User: The target is 5-carboxymethyl-2-hydroxymuconate Delta-isomerase from Gammaproteobacteria, and the binder is a nanobody.

Target sequence: MQRDEALSAFFRLERNVMPHFIIEYSANLEEKIDFQPMFKAFHDYVISTGQFPIGGVRSRAIRLDHFRVADGREEFSLLNLNLKIGHGRSQELKQEVAENVFKILCDFMAPITDTSYCQISFELTELDPVLKFNKNNIHPLFK

Starting design: QVQLVESGGGLVQPGRSLRLSCAASGYTLRYLNMAWYRQAPGKQRELVASIKINGKSKYADSVKGRFTISRDNGKNTVYLQMNSLKPEDTAVYYCNVMFLDYWGQGTQVTVSS

Folding the sequences together gives this model.
């Protein structure tokens, strides 16, 4: 009983501390995306699920200077989002989070996709259950 | 800063209805799981109803079938329709983002003869 509870608490802690929102975007989208409101919406959503404490949530966007979309026309653009989360959450929760995060992403990208051409993709991946490491001095600022 | 403003409370007789509103300014509720809570004098605050961004809702057993939570993202507003009110429903009602510990003034609902 006591030993099983300690192991369960350990897994919950690992699950709760490491969501990453990682965007890769083609350079021809530079200045067309306001990333801070988009990241805020992602963070607010996942926190409101009760499954992701705010002090562990992090986002970044990476500009791709070298890219090719379909037949290479210069007006074509791309954006990929990868949400990395800790291992151990149910498939039902992962499906719900993934679908809702993708909907938020598409809402923010609509001004671009309504007026130009952009391939948008999203995937949710799980971090290695063992070989992951984290030192986070921000999380203790939140309770 | 986010401000959530509850309204629509009042004094009503048992069996009557009220509709509470929760509006935000300077912040969009569209991407948030939202909830209504209530607190009667001398009692702990309790969850009454919740609504996810996809529209799925859940209710406390004491209000199932009488209360309905809904949202209107166009008006940036969440509602609680309260039917067949009972004296036991007397409380200050609060809306909030689920799992956040920020509380506004609330709106008083009093059910009395």
């Amino acid at each position: 009983m006591q030993r099983d509870e300690a192991l369960s608490a350990f897994f919950r802690l690992e699950r709760n501390v490491m969501p990453h929102f990682i965007i890769e975007y083609s350079a021809n989208l530079e200045e067309k995306i306001d990333f801070q409101p988009m990241f805020k919406a992602f963070h607010d959503y996942v926190i409101s699920t009760g499954q992701f404490p705010i002090g562990g949530v992090r986002s970044r966007a990476i500009r791709l200077d070298h890219f090719r979309v379909a037949d290479g026309r210069e007006e074509f653009s791309l954006l990929n989002l990868n949400l990395k989360i800790g291992h151990g959450r149910s498939q039902e929760l992962k499906q719900e989070v993934a679908e809702n995060v993708f909907k938020i992403l598409c809402d923010f990208m609509a001004p671009i996709t309504d007026t130009s051409y952009c391939q948008i993709s999203f995937e949710l991946t799980e971090l290695d259950p063992v070989l992951k490491f984290n030192k986070n001095n921000i999380h203790p600022l939140f309770k | 800063q986010v401000q959530l403003v509850e309204s629509g409370g009042g004094l009503v007789q048992p069996g009557r209805s009220l509709r509470l509103s929760c509006a935000a300014s300077g912040y969009t509720l569209r991407y948030l799981n939202m909830a209504w809570y209530r607190q009667a004098p001398g009692k702990q605050r309790e969850l009454v109803a919740s609504i996810k961004i996809n529209g799925k809702s859940k209710y406390a057993d004491s209000v199932k079938g009488r209360f309905t939570i809904s949202r209107d993202n166009g008006k940036n507003t969440v509602y609680l329709q309260m039917n067949s009110l009972k004296p036991e429903d007397t409380a200050v009602y609060y809306c909030n983002v689920m799992f956040l510990d920020y509380w506004g003034q609330g709106t008083q609902v009093t059910v009395s003869s």

How does the design sit on the target?

Expert: It lies against a mostly helical surface. In the binder's CDR1, Y27 hydrogen-bonds to target K40 and D44, R30 and Y31 engage D107, L32 rests against D44, and N33 holds S48. In CDR2, K52 pairs with target E96, while I53 meets Y45 and N100. In CDR3, F99 and L100 cover target I47 through G50.

All structures and binding effects here come from computation rather than measurement. Numbering is sequential along each chain, not by an antibody scheme. Each trial makes swaps in the parent, the best binder design so far.

User: What does F99Y do?

Expert: Predicted binding is essentially unchanged, so the parent stays. F99 lies against target S48, T49 and G50. Tyrosine keeps an aromatic ring, which may explain the tolerance, but its placement is uncertain.

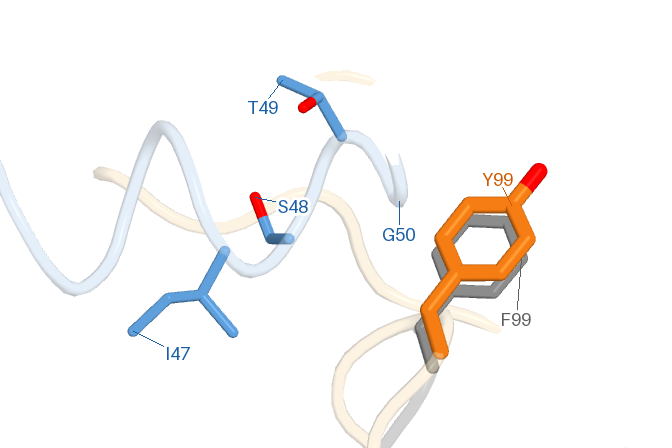
F99Y beside target I47 through G50, with the old side chain gray, the new one orange and target residues blue. In every panel, a dashed line is a polar contact in that particular model; the discussion ignores those that don't recur across predictions.

User: And Y27R?

Expert: Computed binding goes down. Y27 hydrogen-bonds to target K40 and D44 and leans against K40. Arginine has no reliable modelled position; its positive charge might suit D44 but could be repelled by K40.

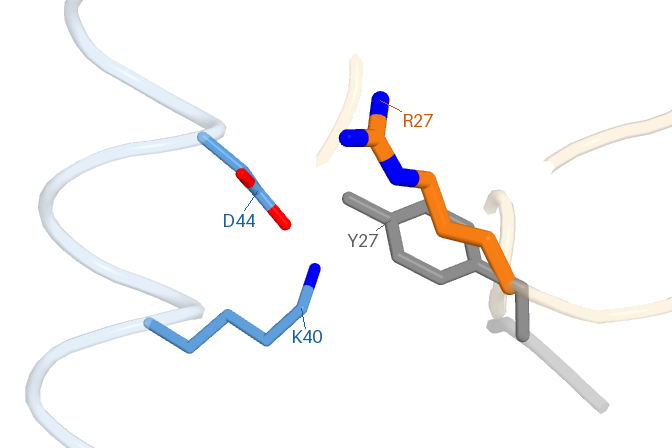
Y27R near target K40 and D44.

User: What about Y31I/M98H, in CDR1 and CDR3?

Expert: The pair is computed to be unfavorable. Y31 contacts target I104 and F108 and hydrogen-bonds to D107, while M98 only grazes I47 and S48. Losing the tyrosine may matter, but the new geometry is uncertain and neither swap is isolated.

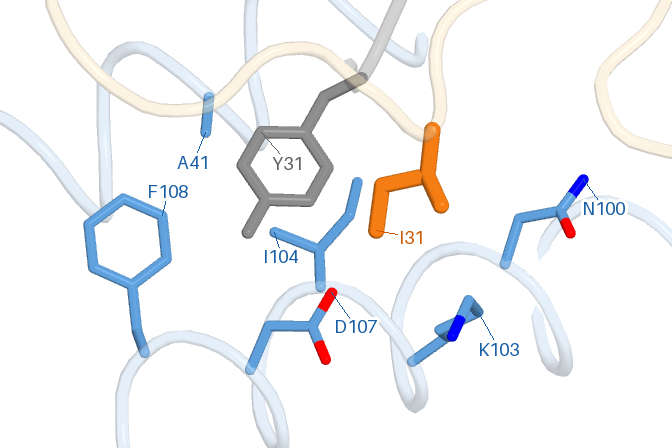
Y31I among target residues including I104, D107 and F108.

User: How does K52T/F99G fare?

Expert: Predicted binding is about the same, and the parent stays. The salt bridge to target E96 disappears, as does the ring's packing along S48 through G50. Elsewhere some contacts go, but binder L32 reaches target S48, I53 reaches I104, and N54 hydrogen-bonds to N100. Gains and losses may cancel.

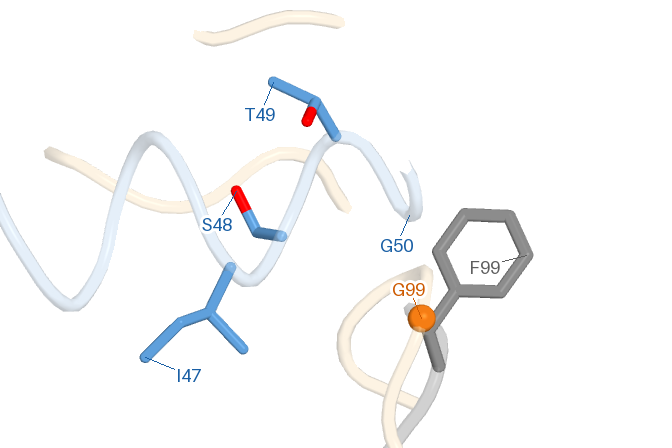
F99G beside target I47 through G50.

User: What happens with L32F?

Expert: It is predicted to diminish binding. L32 sits against target D44, where a larger, rigid ring may not fit. The phenylalanine cannot be placed reliably, so crowding is only an inference.

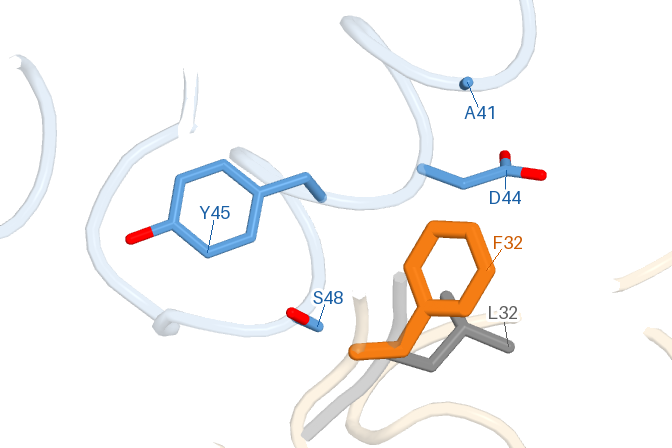
L32F near target A41, D44, Y45 and S48.

User: And K52T alone?

Expert: Computed binding goes up, making this the new parent. Threonine gives up the salt bridge and only brushes target E96. Binder N33 loses its hydrogen bond to the target S48 backbone, while N54 gains one to target N100. Exposed salt bridges often contribute little, and the shorter side chain may let CDR2 settle better. This also suggests that F99G offsets the benefit in the paired trial.

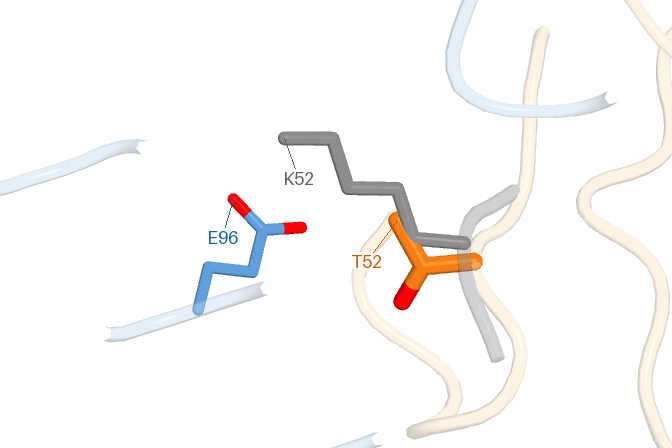
K52T beside target E96.

User: With T52 in place, what does Y31F do?

Expert: It gives a poorer predicted binder. In this parent, Y31 contacts target A41, I104 and F108 and hydrogen-bonds to D107. Phenylalanine lies against I104, D107 and F108 but lacks the hydroxyl, so the missing hydrogen bond is the likely cost.

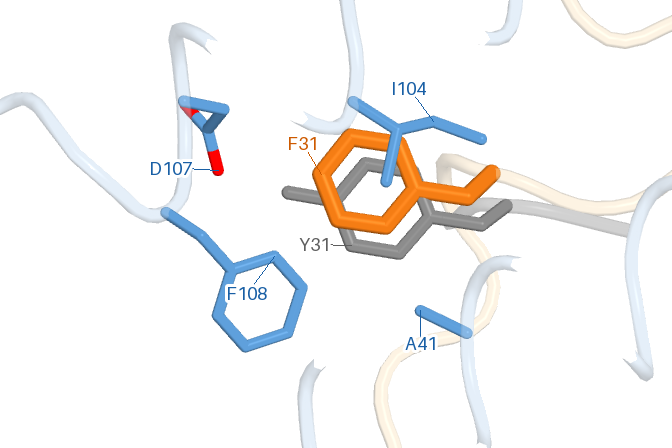
Y31F near target A41, I104, D107 and F108.

User: What about Y31E?

Expert: Predicted binding is greatly reduced. The new arrangement is uncertain, but glutamate removes the ring from target I104 and F108 and could bring a negative charge close to D107.

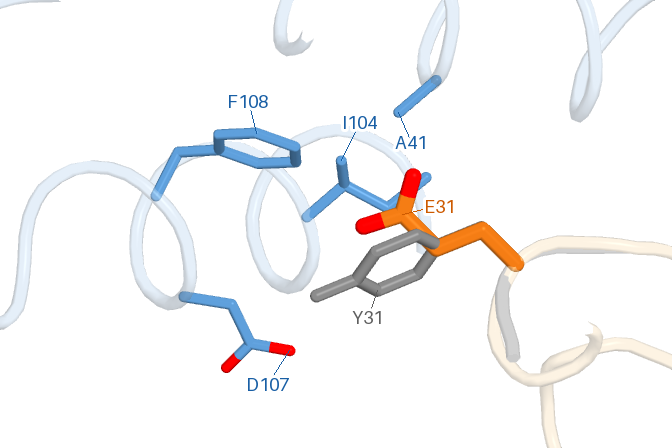
Y31E laid onto the parent's pose, with target A41, I104, D107 and F108.

User: And Y31P?

Expert: That swap is computed to be strongly unfavorable. Proline offers neither tyrosine's aromatic surface nor its hydrogen bond to target D107. It may also distort CDR1, though there is no dependable structure to show this.

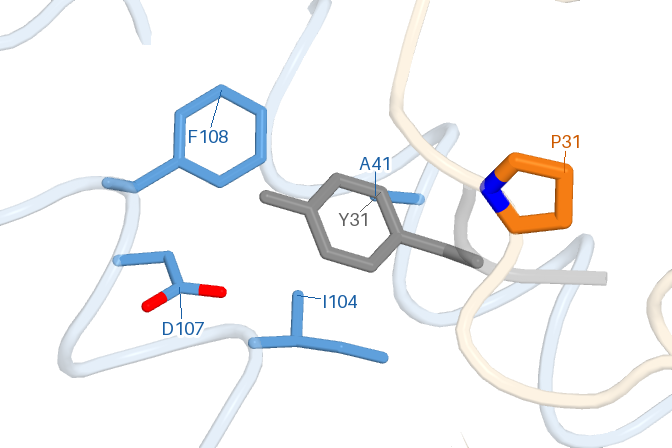
Y31P near target A41, I104, D107 and F108.

User: How does N33S compare with the parent?

Expert: Computed binding goes down sharply. N33 nestles against target S48 and hydrogen-bonds to it through the binder's backbone. Serine may fill that space less well, but its position is unresolved.

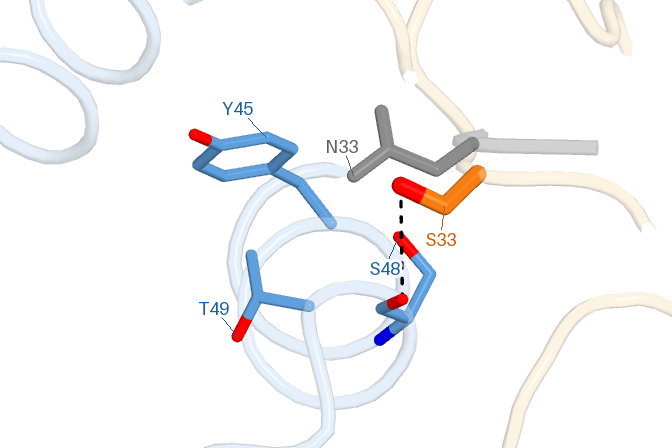
N33S beside target Y45, S48 and T49.

User: What does F99S do?

Expert: Predicted binding is reduced. The parent's F99 covers target T49 and G50. Serine's placement is unclear, but together with the tyrosine and glycine trials, this suggests a preference for a broad aromatic side chain.

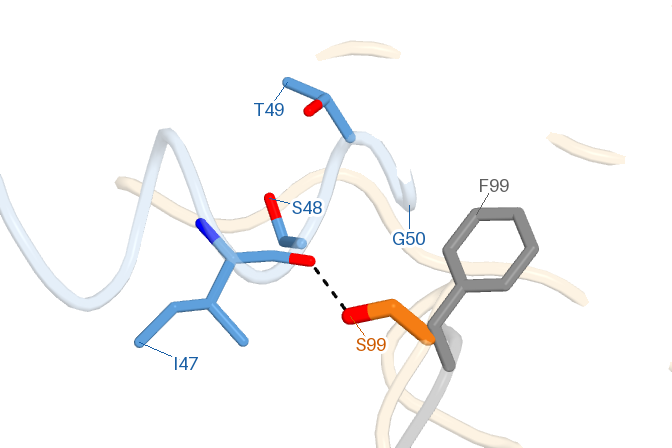
F99S beside target I47 through G50.

User: And N33L/N54Q?

Expert: This is a far poorer predicted binder. Leucine removes the polar amide beside target S48, and glutamine lengthens the side chain that hydrogen-bonds to target N100. Either could upset the fit, and neither can be positioned with confidence.

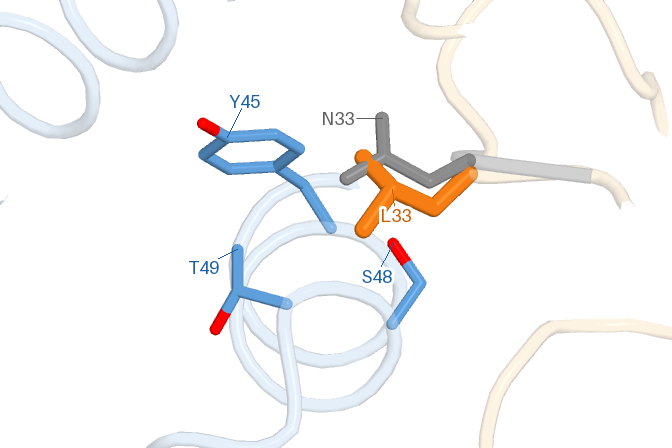
N33L laid onto the parent's pose, with target Y45, S48 and T49.

User: What happens with L32V/M98A?

Expert: The pair is predicted to boost binding greatly, and it joins K52T in the new parent. V32 keeps leucine's contact with target D44 and adds S48. A98 rests against S48, which methionine only skims. Binder N33 regains its hydrogen bond to the S48 backbone, Y27 adds packing against D44, and F99 reaches I47, although Y31 leaves target A41 and V97 leaves S48. Smaller side chains may let the loops sit closer to the helix, but neither swap can be credited alone.

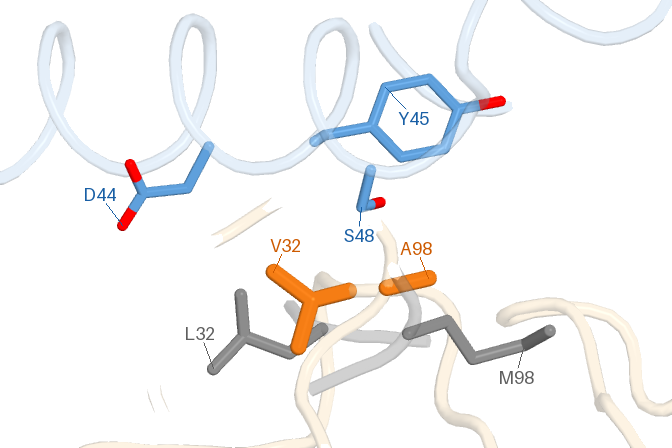
L32V/M98A near target D44, Y45 and S48.

User: On that parent, what about N33S/Y102R?

Expert: Computed binding goes down steeply. S33 still touches target S48 but loses the hydrogen bond to its backbone. In CDR3, Y102 hydrogen-bonds to target K40, whereas arginine finds no lasting partner. Binder A98, F99 and L100 also lose packing, so both loops may be loosened.

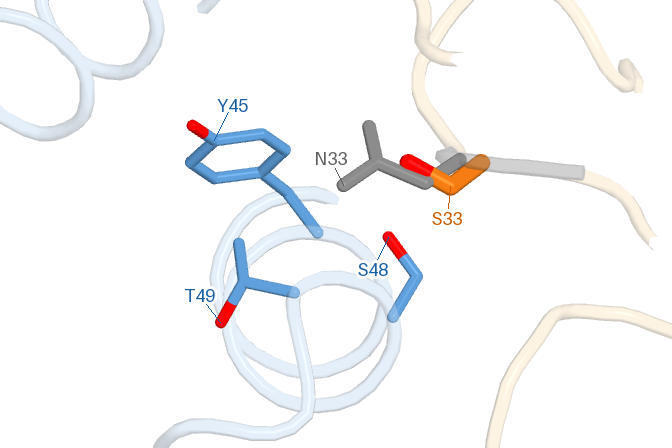
N33S beside target Y45, S48 and T49.

User: And N33S/T52V?

Expert: Predicted binding is much reduced. Serine keeps asparagine's contacts with target S48 here, so those do not explain the drop. Valine loses threonine's faint contact with target E96, binder N54 loses its bond to N100, and Y31 leaves F108. Since N33S is unfavorable alone on an earlier parent, valine's share is unclear.

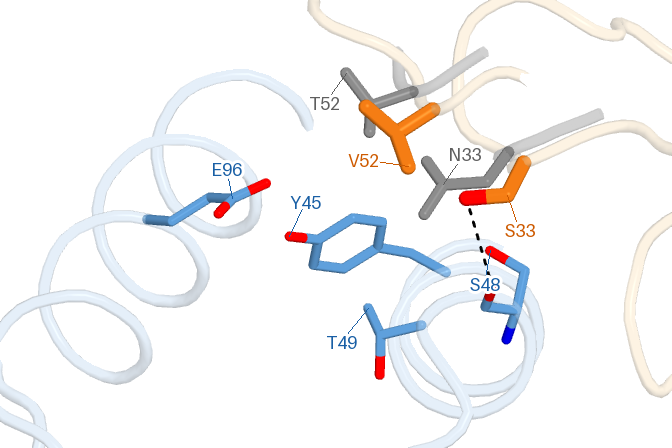
N33S/T52V with target Y45, S48, T49 and E96.

User: How does Y31F/N96L fare?

Expert: It is computed to be highly unfavorable. Phenylalanine keeps the ring contacts but again loses the hydrogen bond to target D107, and binder V32 slips off S48. Neither asparagine nor leucine at binder position 96 steadily touches the target, so any effect there may come through CDR3's shape.

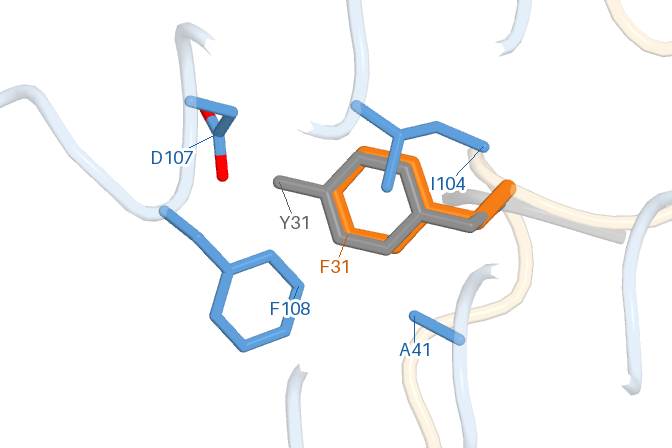
Y31F near target A41, I104, D107 and F108.

User: What about N96L/F99S?

Expert: Together they are predicted to diminish binding greatly. F99 spans target I47 through G50, a stretch serine hardly reaches, and binder position 96 still lacks a stable contact. Binder Y31 and I53 gain packing, but N33 loses its bond to the target S48 backbone, A98 leaves S48, and Y102 releases K40. Losing the ring probably contributes, though N96L is never tested alone.

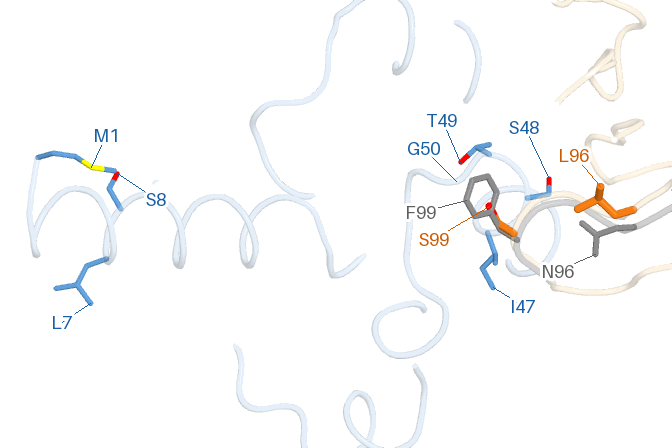
N96L/F99S with target residues including I47 through G50.

User: Which design is best overall?

Expert: The one carrying L32V/K52T/M98A, a far better predicted binder than the start, with a confidently modelled interface.

Final design: QVQLVESGGGLVQPGRSLRLSCAASGYTLRYVNMAWYRQAPGKQRELVASITINGKSKYADSVKGRFTISRDNGKNTVYLQMNSLKPEDTAVYYCNVAFLDYWGQGTQVTVSS

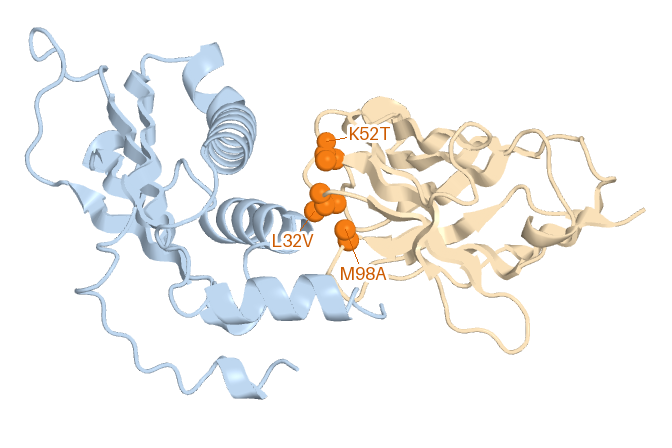
The final complex, with the target pale blue, the binder pale orange and the L32V/K52T/M98A side chains as orange spheres.

User: What does this target want from a binder?

Expert: The predictions favor tyrosine at binder position 31, with its ring against target I104 and F108 and its hydroxyl bonded to D107. Around target S48, they favor binder N33, the compact pair V32 and A98, and an aromatic ring at 99. Binder Y27 and Y102 supply hydrogen bonds to target D44 and K40, respectively. In CDR2, threonine is preferred to lysine at 52, with N54 bonding to target N100. Binder R30 and K56 form modelled salt bridges to target D107 and E96, though no trial tests them.

The predictions argue against replacing Y31 or N33, even conservatively, and against arginine at 27, a bulky ring at 32 or a small side chain at 99. Overall, they favor small side chains where the loops meet the target helix, flanked by aromatic rings and well-placed hydrogen bonds.